Mutating a nanobody against a RidA family protein

The target is a RidA family protein from unclassified Actinomycetota.

Target sequence: MDRRSIRSILAPPPPAAASPGISAGPFVFVSAQLPVDRHGELVGATAAEQAAGALDNLAHQLRSAGLSLDDVVSLEIHLVDQADTAAVDSVLESRFTRPYPAVTLSGVPWVPGAARLQVAAVAQRY

Starting nanobody (the binder), numbered sequentially along its chain: DVQLVESGGGLVQPGGSLRLSCAASESILKYSMVAWYRQGPGEQRELVAVILTSGSTNYADSVKGRFTISRDNAKNMVYLLMSNLRPEDTAVYYCNRDDRRPWGQGTQVTVSS

Modelled complex:
């Protein structure tokens, strides 16, 4: 199986030992996206703003593979503060259309860069 | 379900300017990435400019310094101000939220002497 790295120049560069995403057969696996700009600076103060920023980066990575948020089948969210859940859910509702991706939301002690959350995804080509 | 409607295209001379508008039916643009794409005759659709939810912008090299994307969340509008237009900017221009399908009808920009 031929695997191919994907990367958008509109998204922050990846850490040293990771691909921003990887295409394998019909699937595209996108590494956790942080709510940061292309210079690595945190965007937004609130969980809603940060969720929107992380999803911007997810959308950038998917575009480099010819896909969009509509192609996401699985979404994984790491969230630091449980109190932010409702705000994040509202952003998901605004950015995705039915049928929604399968979603896993997990509490974590920290996210890189003192972000409130990060998002990872699997998308599928049809 | 949000509809985006492109407008503002037309015929313009080289060196001229146009402002394209992208109107949304609801106030969801605040939490959306919005981009302008263009497709010239016989060409693939290409990204021209993007404005992120943070307000940050990015441009294709071919238009950098000549085009400006902006957003007015109070009016649910995204704009593309095109300056110093060239014949190679002739295309149908599309605005798009989060790269979602289907694409709109677009607005035609023609730069001709």
């Amino acid at each position: 199986m031929d695997r191919r790295s994907i990367r958008s120049i509109l998204a922050p560069p990846p850490p040293a030992a990771a691909s921003p995403g990887i295409s394998a057969g019909p699937f595209v696996f996108v590494s956790a996206q942080l709510p940061v700009d292309r210079h690595g600076e945190l965007v937004g103060a609130t969980a809603a703003e940060q969720a929107a920023g992380a999803l911007d980066n997810l959308a950038h990575q998917l575009r480099s593979a010819g896909l969009s948020l509509d192609d996401v089948v699985s979404l994984e969210i790491h969230l630091v503060d449980q109190a932010d859940t409702a705000a994040v859910d509202s952003v998901l509702e605004s950015r995705f259309t039915r049928p929604y991706p399968a979603v896993t939301l997990s509490g974590v002690p920290w996210v890189p860069g003192a972000a409130r959350l990060q998002v990872a995804a699997v998308a599928q080509r049809y | 379900d949000v509809q985006l409607v492109e407008s503002g295209g037309g015929l313009v001379q080289p060196g001229g300017s146009l402002r394209l508008s992208c109107a949304a039916s609801e106030s969801i643009l605040k939490y959306s990435m919005v981009a302008w794409y263009r497709q010239g005759p016989g060409e693939q659709r290409e990204l021209v400019a993007v404005i992120l939810t943070s307000g940050s912008t990015n441009y294709a090299d071919s238009v950098k310094g000549r085009f400006t994307i902006s957003r007015d969340n109070a009016k649910n509008m995204v704009y593309l101000l095109m300056s110093n237009l060239r014949p190679e900017d002739t295309a149908v221009y599309y605005c798009n939220r989060d790269d979602r399908r289907p694409w709109g009808q677009g607005t035609q920009v023609t730069v001709s002497s």

Every structure and outcome described here is a computed prediction, not a measurement.

1. The first mutant is N58->L/R100->L. In the starting binder, N58 of CDR2 rests against target L10, while R100 of CDR3 lies against target D70 and T97 and hydrogen-bonds to the R95 backbone. Against the starting design, the predicted advantage in binding goes to the original, which is kept. The mutant has no reliable modelled placement. Leucine side chains cannot form hydrogen bonds, which may matter, but neither mutation can be blamed alone.

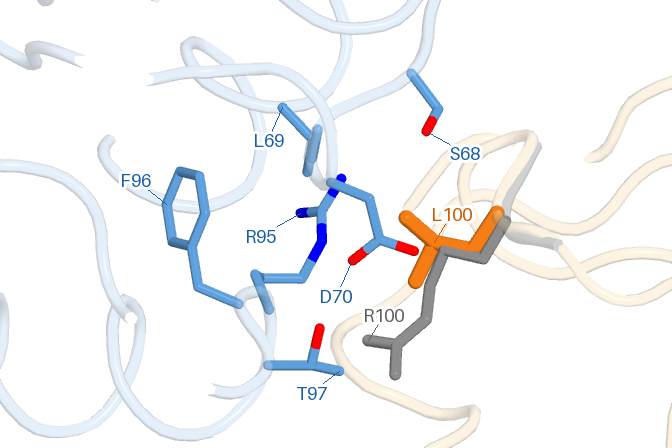
R100->L beside target D70, R95 and T97, with the old side chain gray, the new one orange and target residues blue. Dashes in these pictures mark polar contacts in a single prediction; some don't hold up in repeat predictions, and the text doesn't count them.

2. M33->V alters a CDR1 residue that touches target H60. Its predicted effect on binding, judged against the starting design, is a reduction, so M33 stays. No dependable pose emerges. Valine is short and branched, and may not reach the target helix as flexible methionine does.

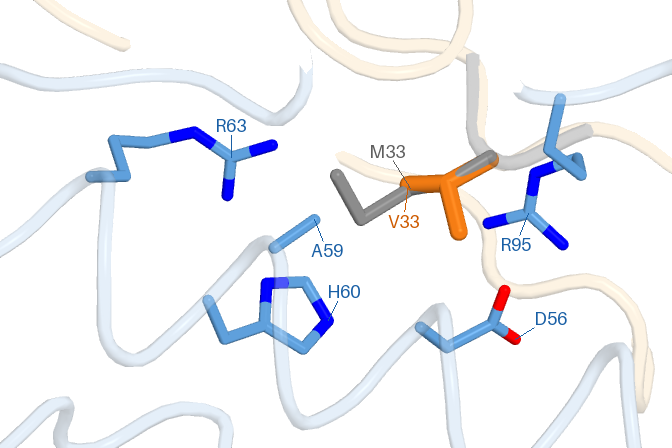
M33->V with target D56, A59 and H60.

3. I28->S/R101->Y changes a CDR1 residue that grazes target S94 and a CDR3 residue that forms a salt bridge with target D71. Predicted binding is worse than that of the starting design, and both mutations are dropped. The mutant's position on the target is uncertain. Losing the charge that pairs with D71 is a plausible cause, although I28->S may contribute.

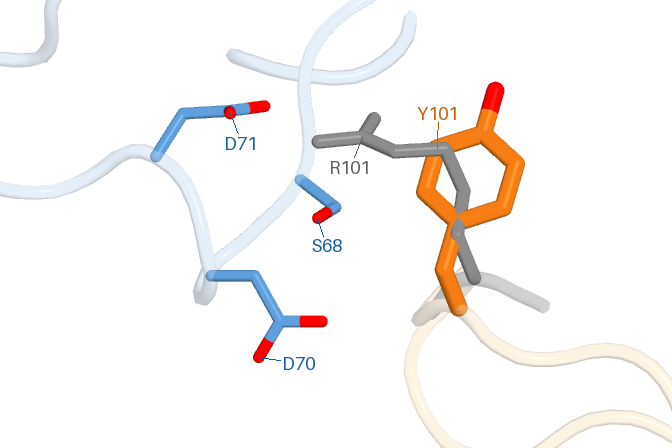
R101->Y near target S68, D70 and D71.

4. D98->E lengthens an acidic side chain in CDR3. D98 sits against target L69 and forms a salt bridge with R95, close to the like charge of target D56. The mutant is expected to be less able to bind than the starting design, so D98 remains. It cannot be placed with confidence. Since the charge is unchanged, the extra methylene may simply fit poorly here.

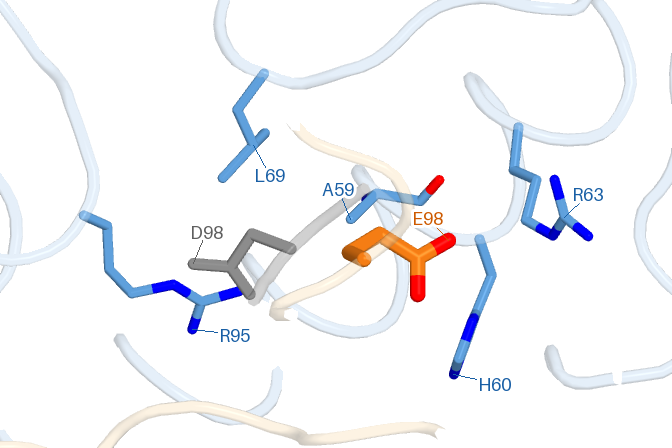
D98->E among target R63, L69 and R95.

5. N58->Q lengthens the CDR2 amide that rests against L10, in a target loop. Compared with the starting design, the mutant has a large predicted advantage in binding and becomes the best design so far. Q58 keeps the contact with L10 and adds hydrogen bonds to the L10 backbone and to target H60. The extra reach probably brings the amide to partners that asparagine misses.

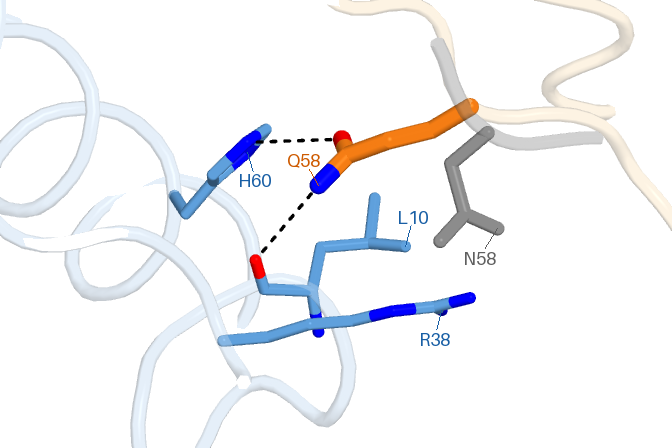
N58->Q with target L10, R38 and H60.

6. L52->Q/T53->F changes two neighbors in CDR2. L52 leans on target D56, and T53 touches A52 and D56 of the same helix, hydrogen-bonding to D56 through both backbone and side chain. The predicted effect on binding, relative to the best design so far, is a large reduction, and the pair is discarded. Q52 hydrogen-bonds to target H60, while binder Q58 loses that bond. F53 spreads over target V43, G44, E49, A52 and G53 but makes neither bond to D56. The added packing may not repay those bonds, though the two mutations are not separated here.

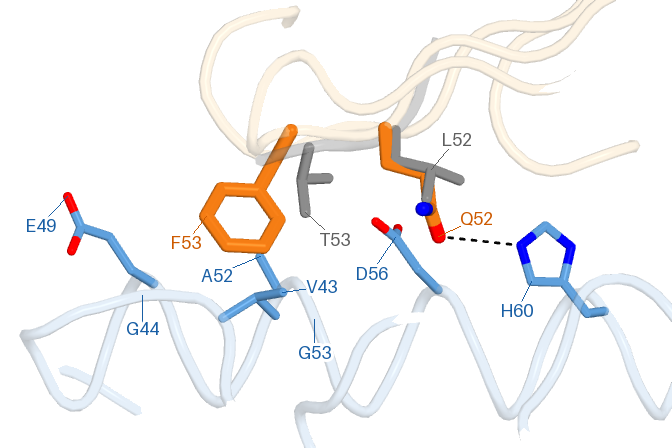
L52->Q/T53->F with target V43, E49, A52, D56 and H60.

7. Y31->L replaces a CDR1 tyrosine that, in the current model, only brushes target S94 and R95. Binding is predicted to be far worse than that of the best design so far, so Y31 stays. No trustworthy pose is found, and such light contacts do not explain so large a loss.

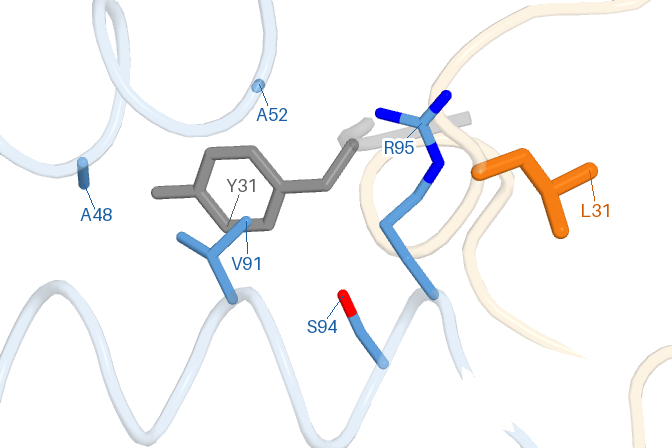
Y31->L laid onto the earlier design's pose, near target A48, A52, S94 and R95.

8. R97->S shortens a CDR3 residue that hydrogen-bonds to the backbone of target S94. This mutant is expected to be much less able to bind than the best design so far and is set aside. Its placement is unresolved. Serine is probably too short to reach the backbone that arginine engages.

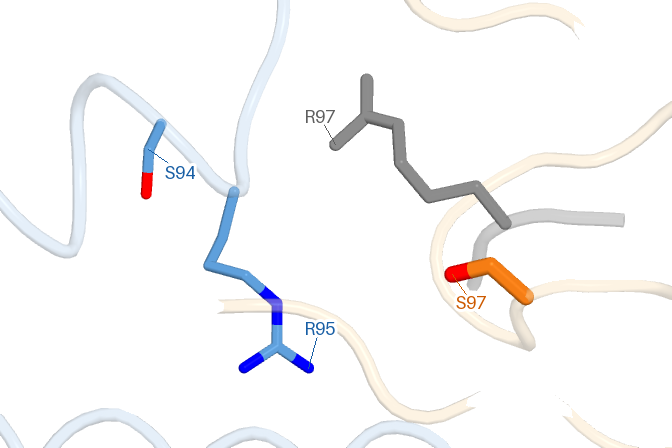
R97->S with target S94 and R95.

9. Y31->I/R97->S changes both the tyrosine that skims target S94 and R95 and the arginine bonded to the S94 backbone. In predicted binding, the advantage lies heavily with the best design so far, which is retained. Again there is no reliable pose. R97->S produces a large loss by itself, so this mutant says little about isoleucine at 31.

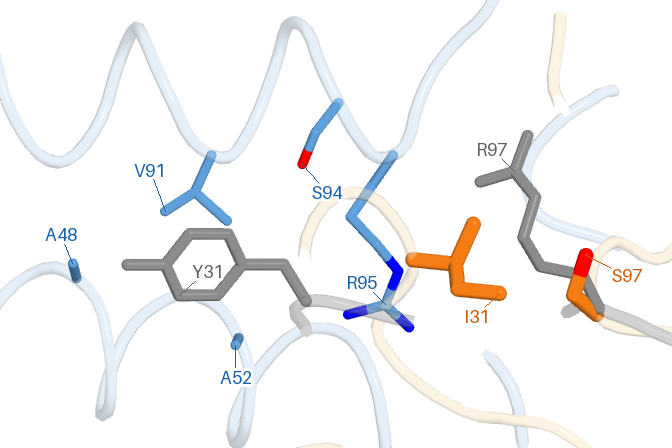
Y31->I/R97->S laid onto the earlier design's pose, near target A48, A52, S94 and R95.

10. T53->S/R100->H alters CDR2 and CDR3 together. T53 touches target A52 and D56 and bonds twice to D56. R100 now lies against target D70 and T97, with a salt bridge to D70 and hydrogen bonds to T97 and the R95 backbone. The predicted effect on binding is an improvement, and this mutant becomes the best design so far. S53 keeps both bonds to D56. H100 trades the salt bridge for a hydrogen bond to D70, loses the bond to T97, keeps the one to R95 and adds packing on target F96. Elsewhere, binder Y31 gains contact with E49 and the R101 backbone bonds to D70, while D99 loses packing on R63. Smaller polar side chains may let the loops settle better, but the credit cannot be divided.

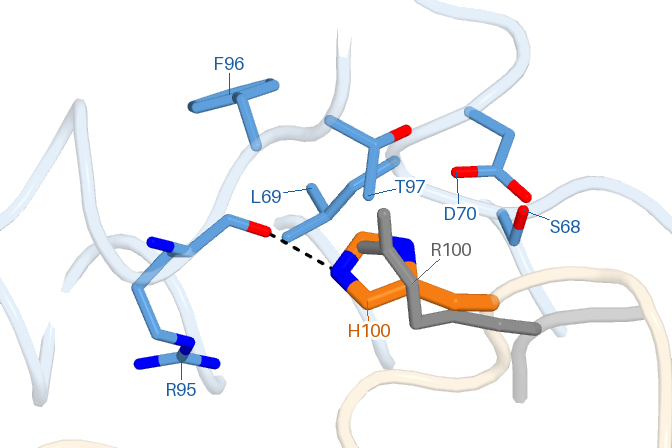
R100->H with target D70, R95, F96 and T97.

11. D98->N/D99->N neutralizes two CDR3 acids. D98 touches target L69 and pairs with R95, while D99 pairs with target R63 and bonds to S68 through its backbone. Predicted binding is far worse than that of the best design so far, and both aspartates stay. N98 still hydrogen-bonds to R95 and N99 keeps the backbone bond, but both salt bridges vanish, as does the hydrogen bond from binder Y37 to R63. The lost charge pairing probably outweighs any relief of repulsion from target D56.

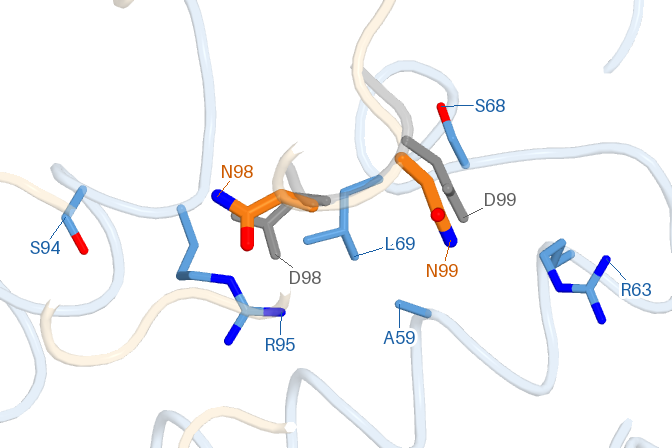
D98->N/D99->N with target R63, S68, L69 and R95.

12. Y31->F removes the hydroxyl from a binder residue that now lies against target A48, E49 and A52 and bonds to R95 through its backbone. The mutant is expected to be far less able to bind than the best design so far and is not kept. The model cannot place it reliably. The ring alone seems insufficient, though the contacts reveal no specific role for the hydroxyl.

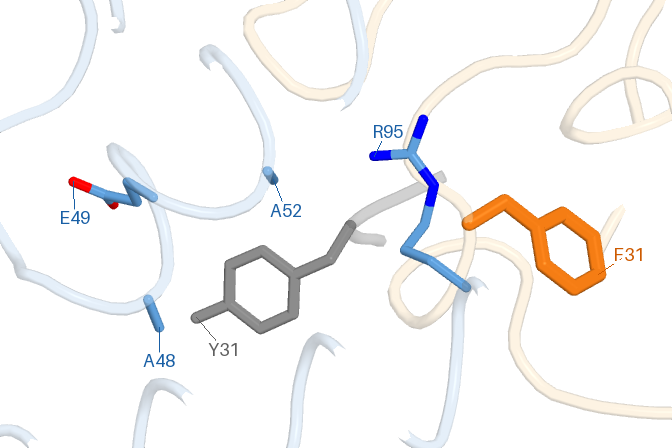
Y31->F laid onto the earlier design's pose, near target A48, E49, A52 and R95.

13. Y31->L is tried again, now that the tyrosine rests on target A48, E49 and A52. Predicted binding strongly favors the best design so far over the mutant, and Y31 is retained. No convincing pose results. With leucine and phenylalanine both faring poorly, hydrophobic character alone appears inadequate here.

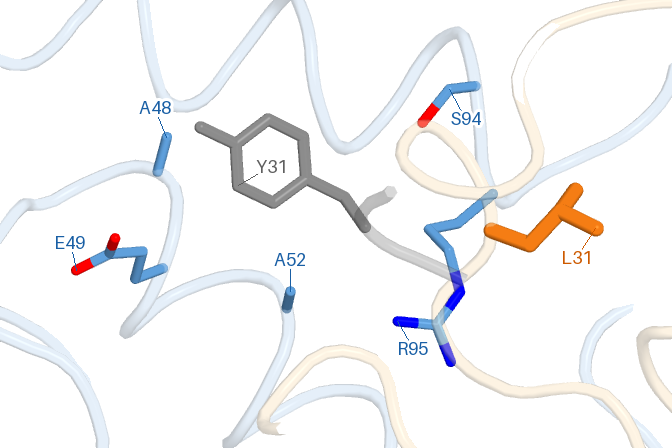
Y31->L laid onto the earlier design's pose, beside target A48, E49, A52 and R95.

14. L52->N puts a small amide in place of the CDR2 leucine that leans on target D56. The predicted effect on binding is an improvement, making this the best design so far. N52 hydrogen-bonds to target H60, and binder Q58 gives up its own bond to that residue. A compact polar group may suit this polar stretch of helix better than leucine. Glutamine makes the same exchange in mutant 6, where T53->F obscures its effect.

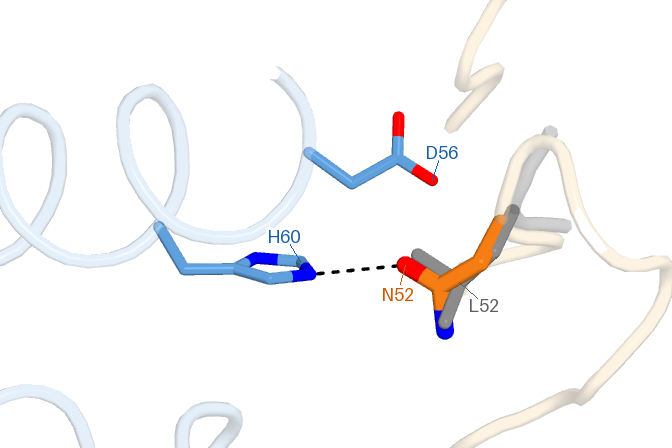
L52->N with target D56 and H60.

15. S53->N/R101->N changes the serine that touches target A52 and bonds twice to D56, along with the arginine that pairs with target D71 and bonds to D70 through its backbone. Binding is predicted to be far worse than that of the best design so far, so neither mutation is carried forward. Both asparagines keep the backbone bonds, but the side-chain bond to D56 and the salt bridge to D71 disappear. Binder D99 also loses its bond to S68. Any of these losses could contribute.

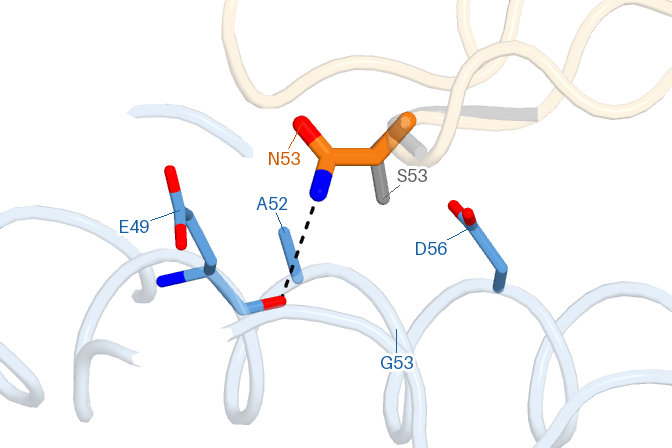
S53->N with target E49, A52, G53 and D56.

16. S32->Q/R97->Y enlarges a CDR1 residue that just grazes target R95 and replaces the arginine bonded to the target's S94 backbone. The mutant is expected to be much less able to bind than the best design so far and is dropped. It has no well-defined pose. The result fits a need for arginine at 97, although crowding by Q32 is also possible.

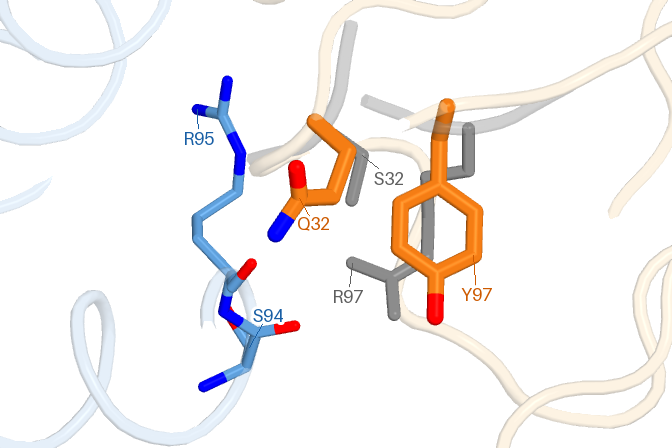
S32->Q/R97->Y laid onto the earlier design's pose, near target S94 and R95.

17. S53->F puts a ring in place of the binder serine that touches target A52 and bonds twice to D56. The predicted advantage in binding goes to the best design so far, and S53 stays. F53 covers target V43, E49, A52 and G53 and keeps the backbone bond to D56, but the side-chain bond is gone, and binder Q58 loses its bond to L10. As in mutants 6 and 15, the pattern suggests that a small hydroxyl facing D56 is worth more than added bulk.

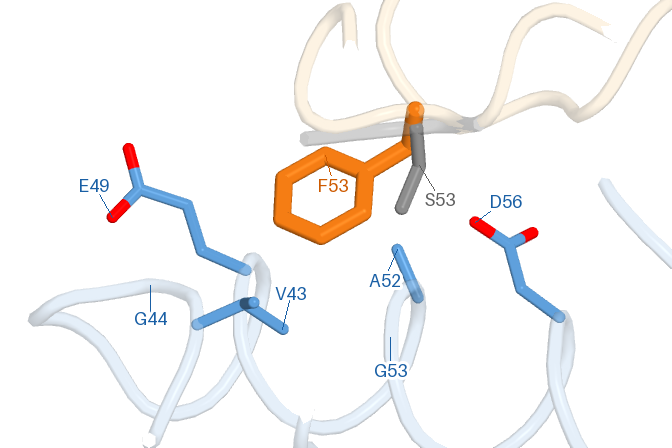
S53->F with target V43, E49, A52, G53 and D56.

18. H100->T shrinks the CDR3 residue that lies against target D70 and T97 and hydrogen-bonds to D70 and the R95 backbone. Judged against the best design so far, the predicted effect on binding is a reduction, so H100 stays. T100 retains only packing on D70. Threonine probably lacks the reach that lets histidine or arginine bond across this site.

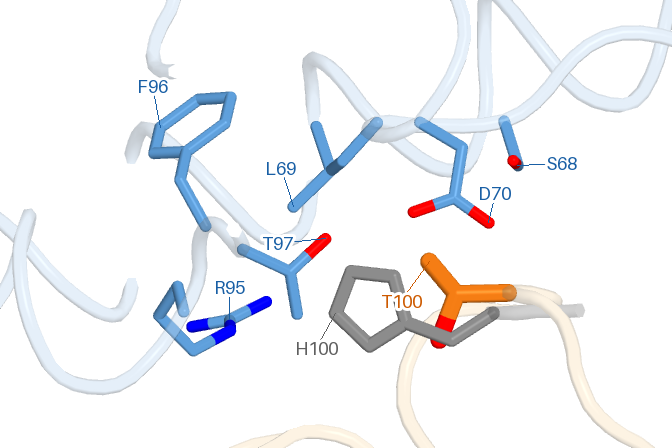
H100->T with target D70, R95 and T97.

The best design overall is mutant 14, which carries L52->N/T53->S/N58->Q/R100->H. Its modelled interface is confident, and it is predicted to bind far better than the starting design.

Final sequence: DVQLVESGGGLVQPGGSLRLSCAASESILKYSMVAWYRQGPGEQRELVAVINSSGSTQYADSVKGRFTISRDNAKNMVYLLMSNLRPEDTAVYYCNRDDHRPWGQGTQVTVSS

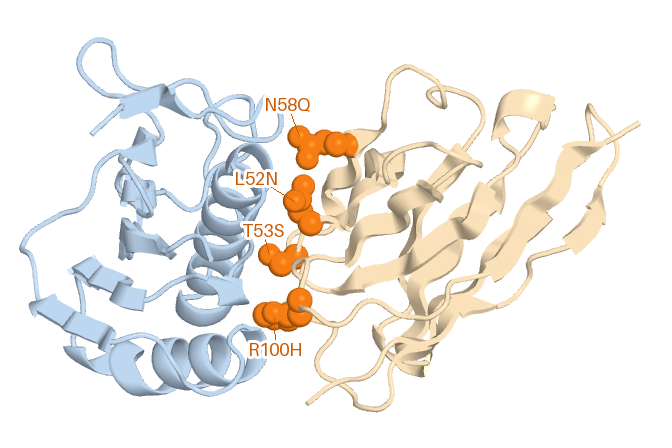
The final complex, with the target pale blue, the binder pale orange and side chains that differ from the start as orange spheres.

Against this target, the predictions favor polar side chains of well-matched length in the binder's CDR2: asparagine at 52 for target H60, a small hydroxyl at 53 for D56, and glutamine at 58 to reach the L10 backbone. In CDR3 they favor arginine at 97 for the target's S94 backbone, aspartates at 98 and 99 for R95 and R63, histidine at 100 between D70 and the R95 backbone, and arginine at 101 for D71. The support for positions 99 and 101, and for S53 and H100 over the original residues, comes only from paired mutations. Binder Y31 and M33 supply packing along the target helix, Y31 around A48 to A52 and M33 on D56 and A59, while framework Y37 bonds to R63.

The predictions argue against replacing binder Y31 with a purely hydrophobic residue, shortening the side chains at 33 or 97, lengthening D98, putting threonine at 100, neutralizing the CDR3 salt bridges, or trading the hydroxyl at 53 for a larger contact surface.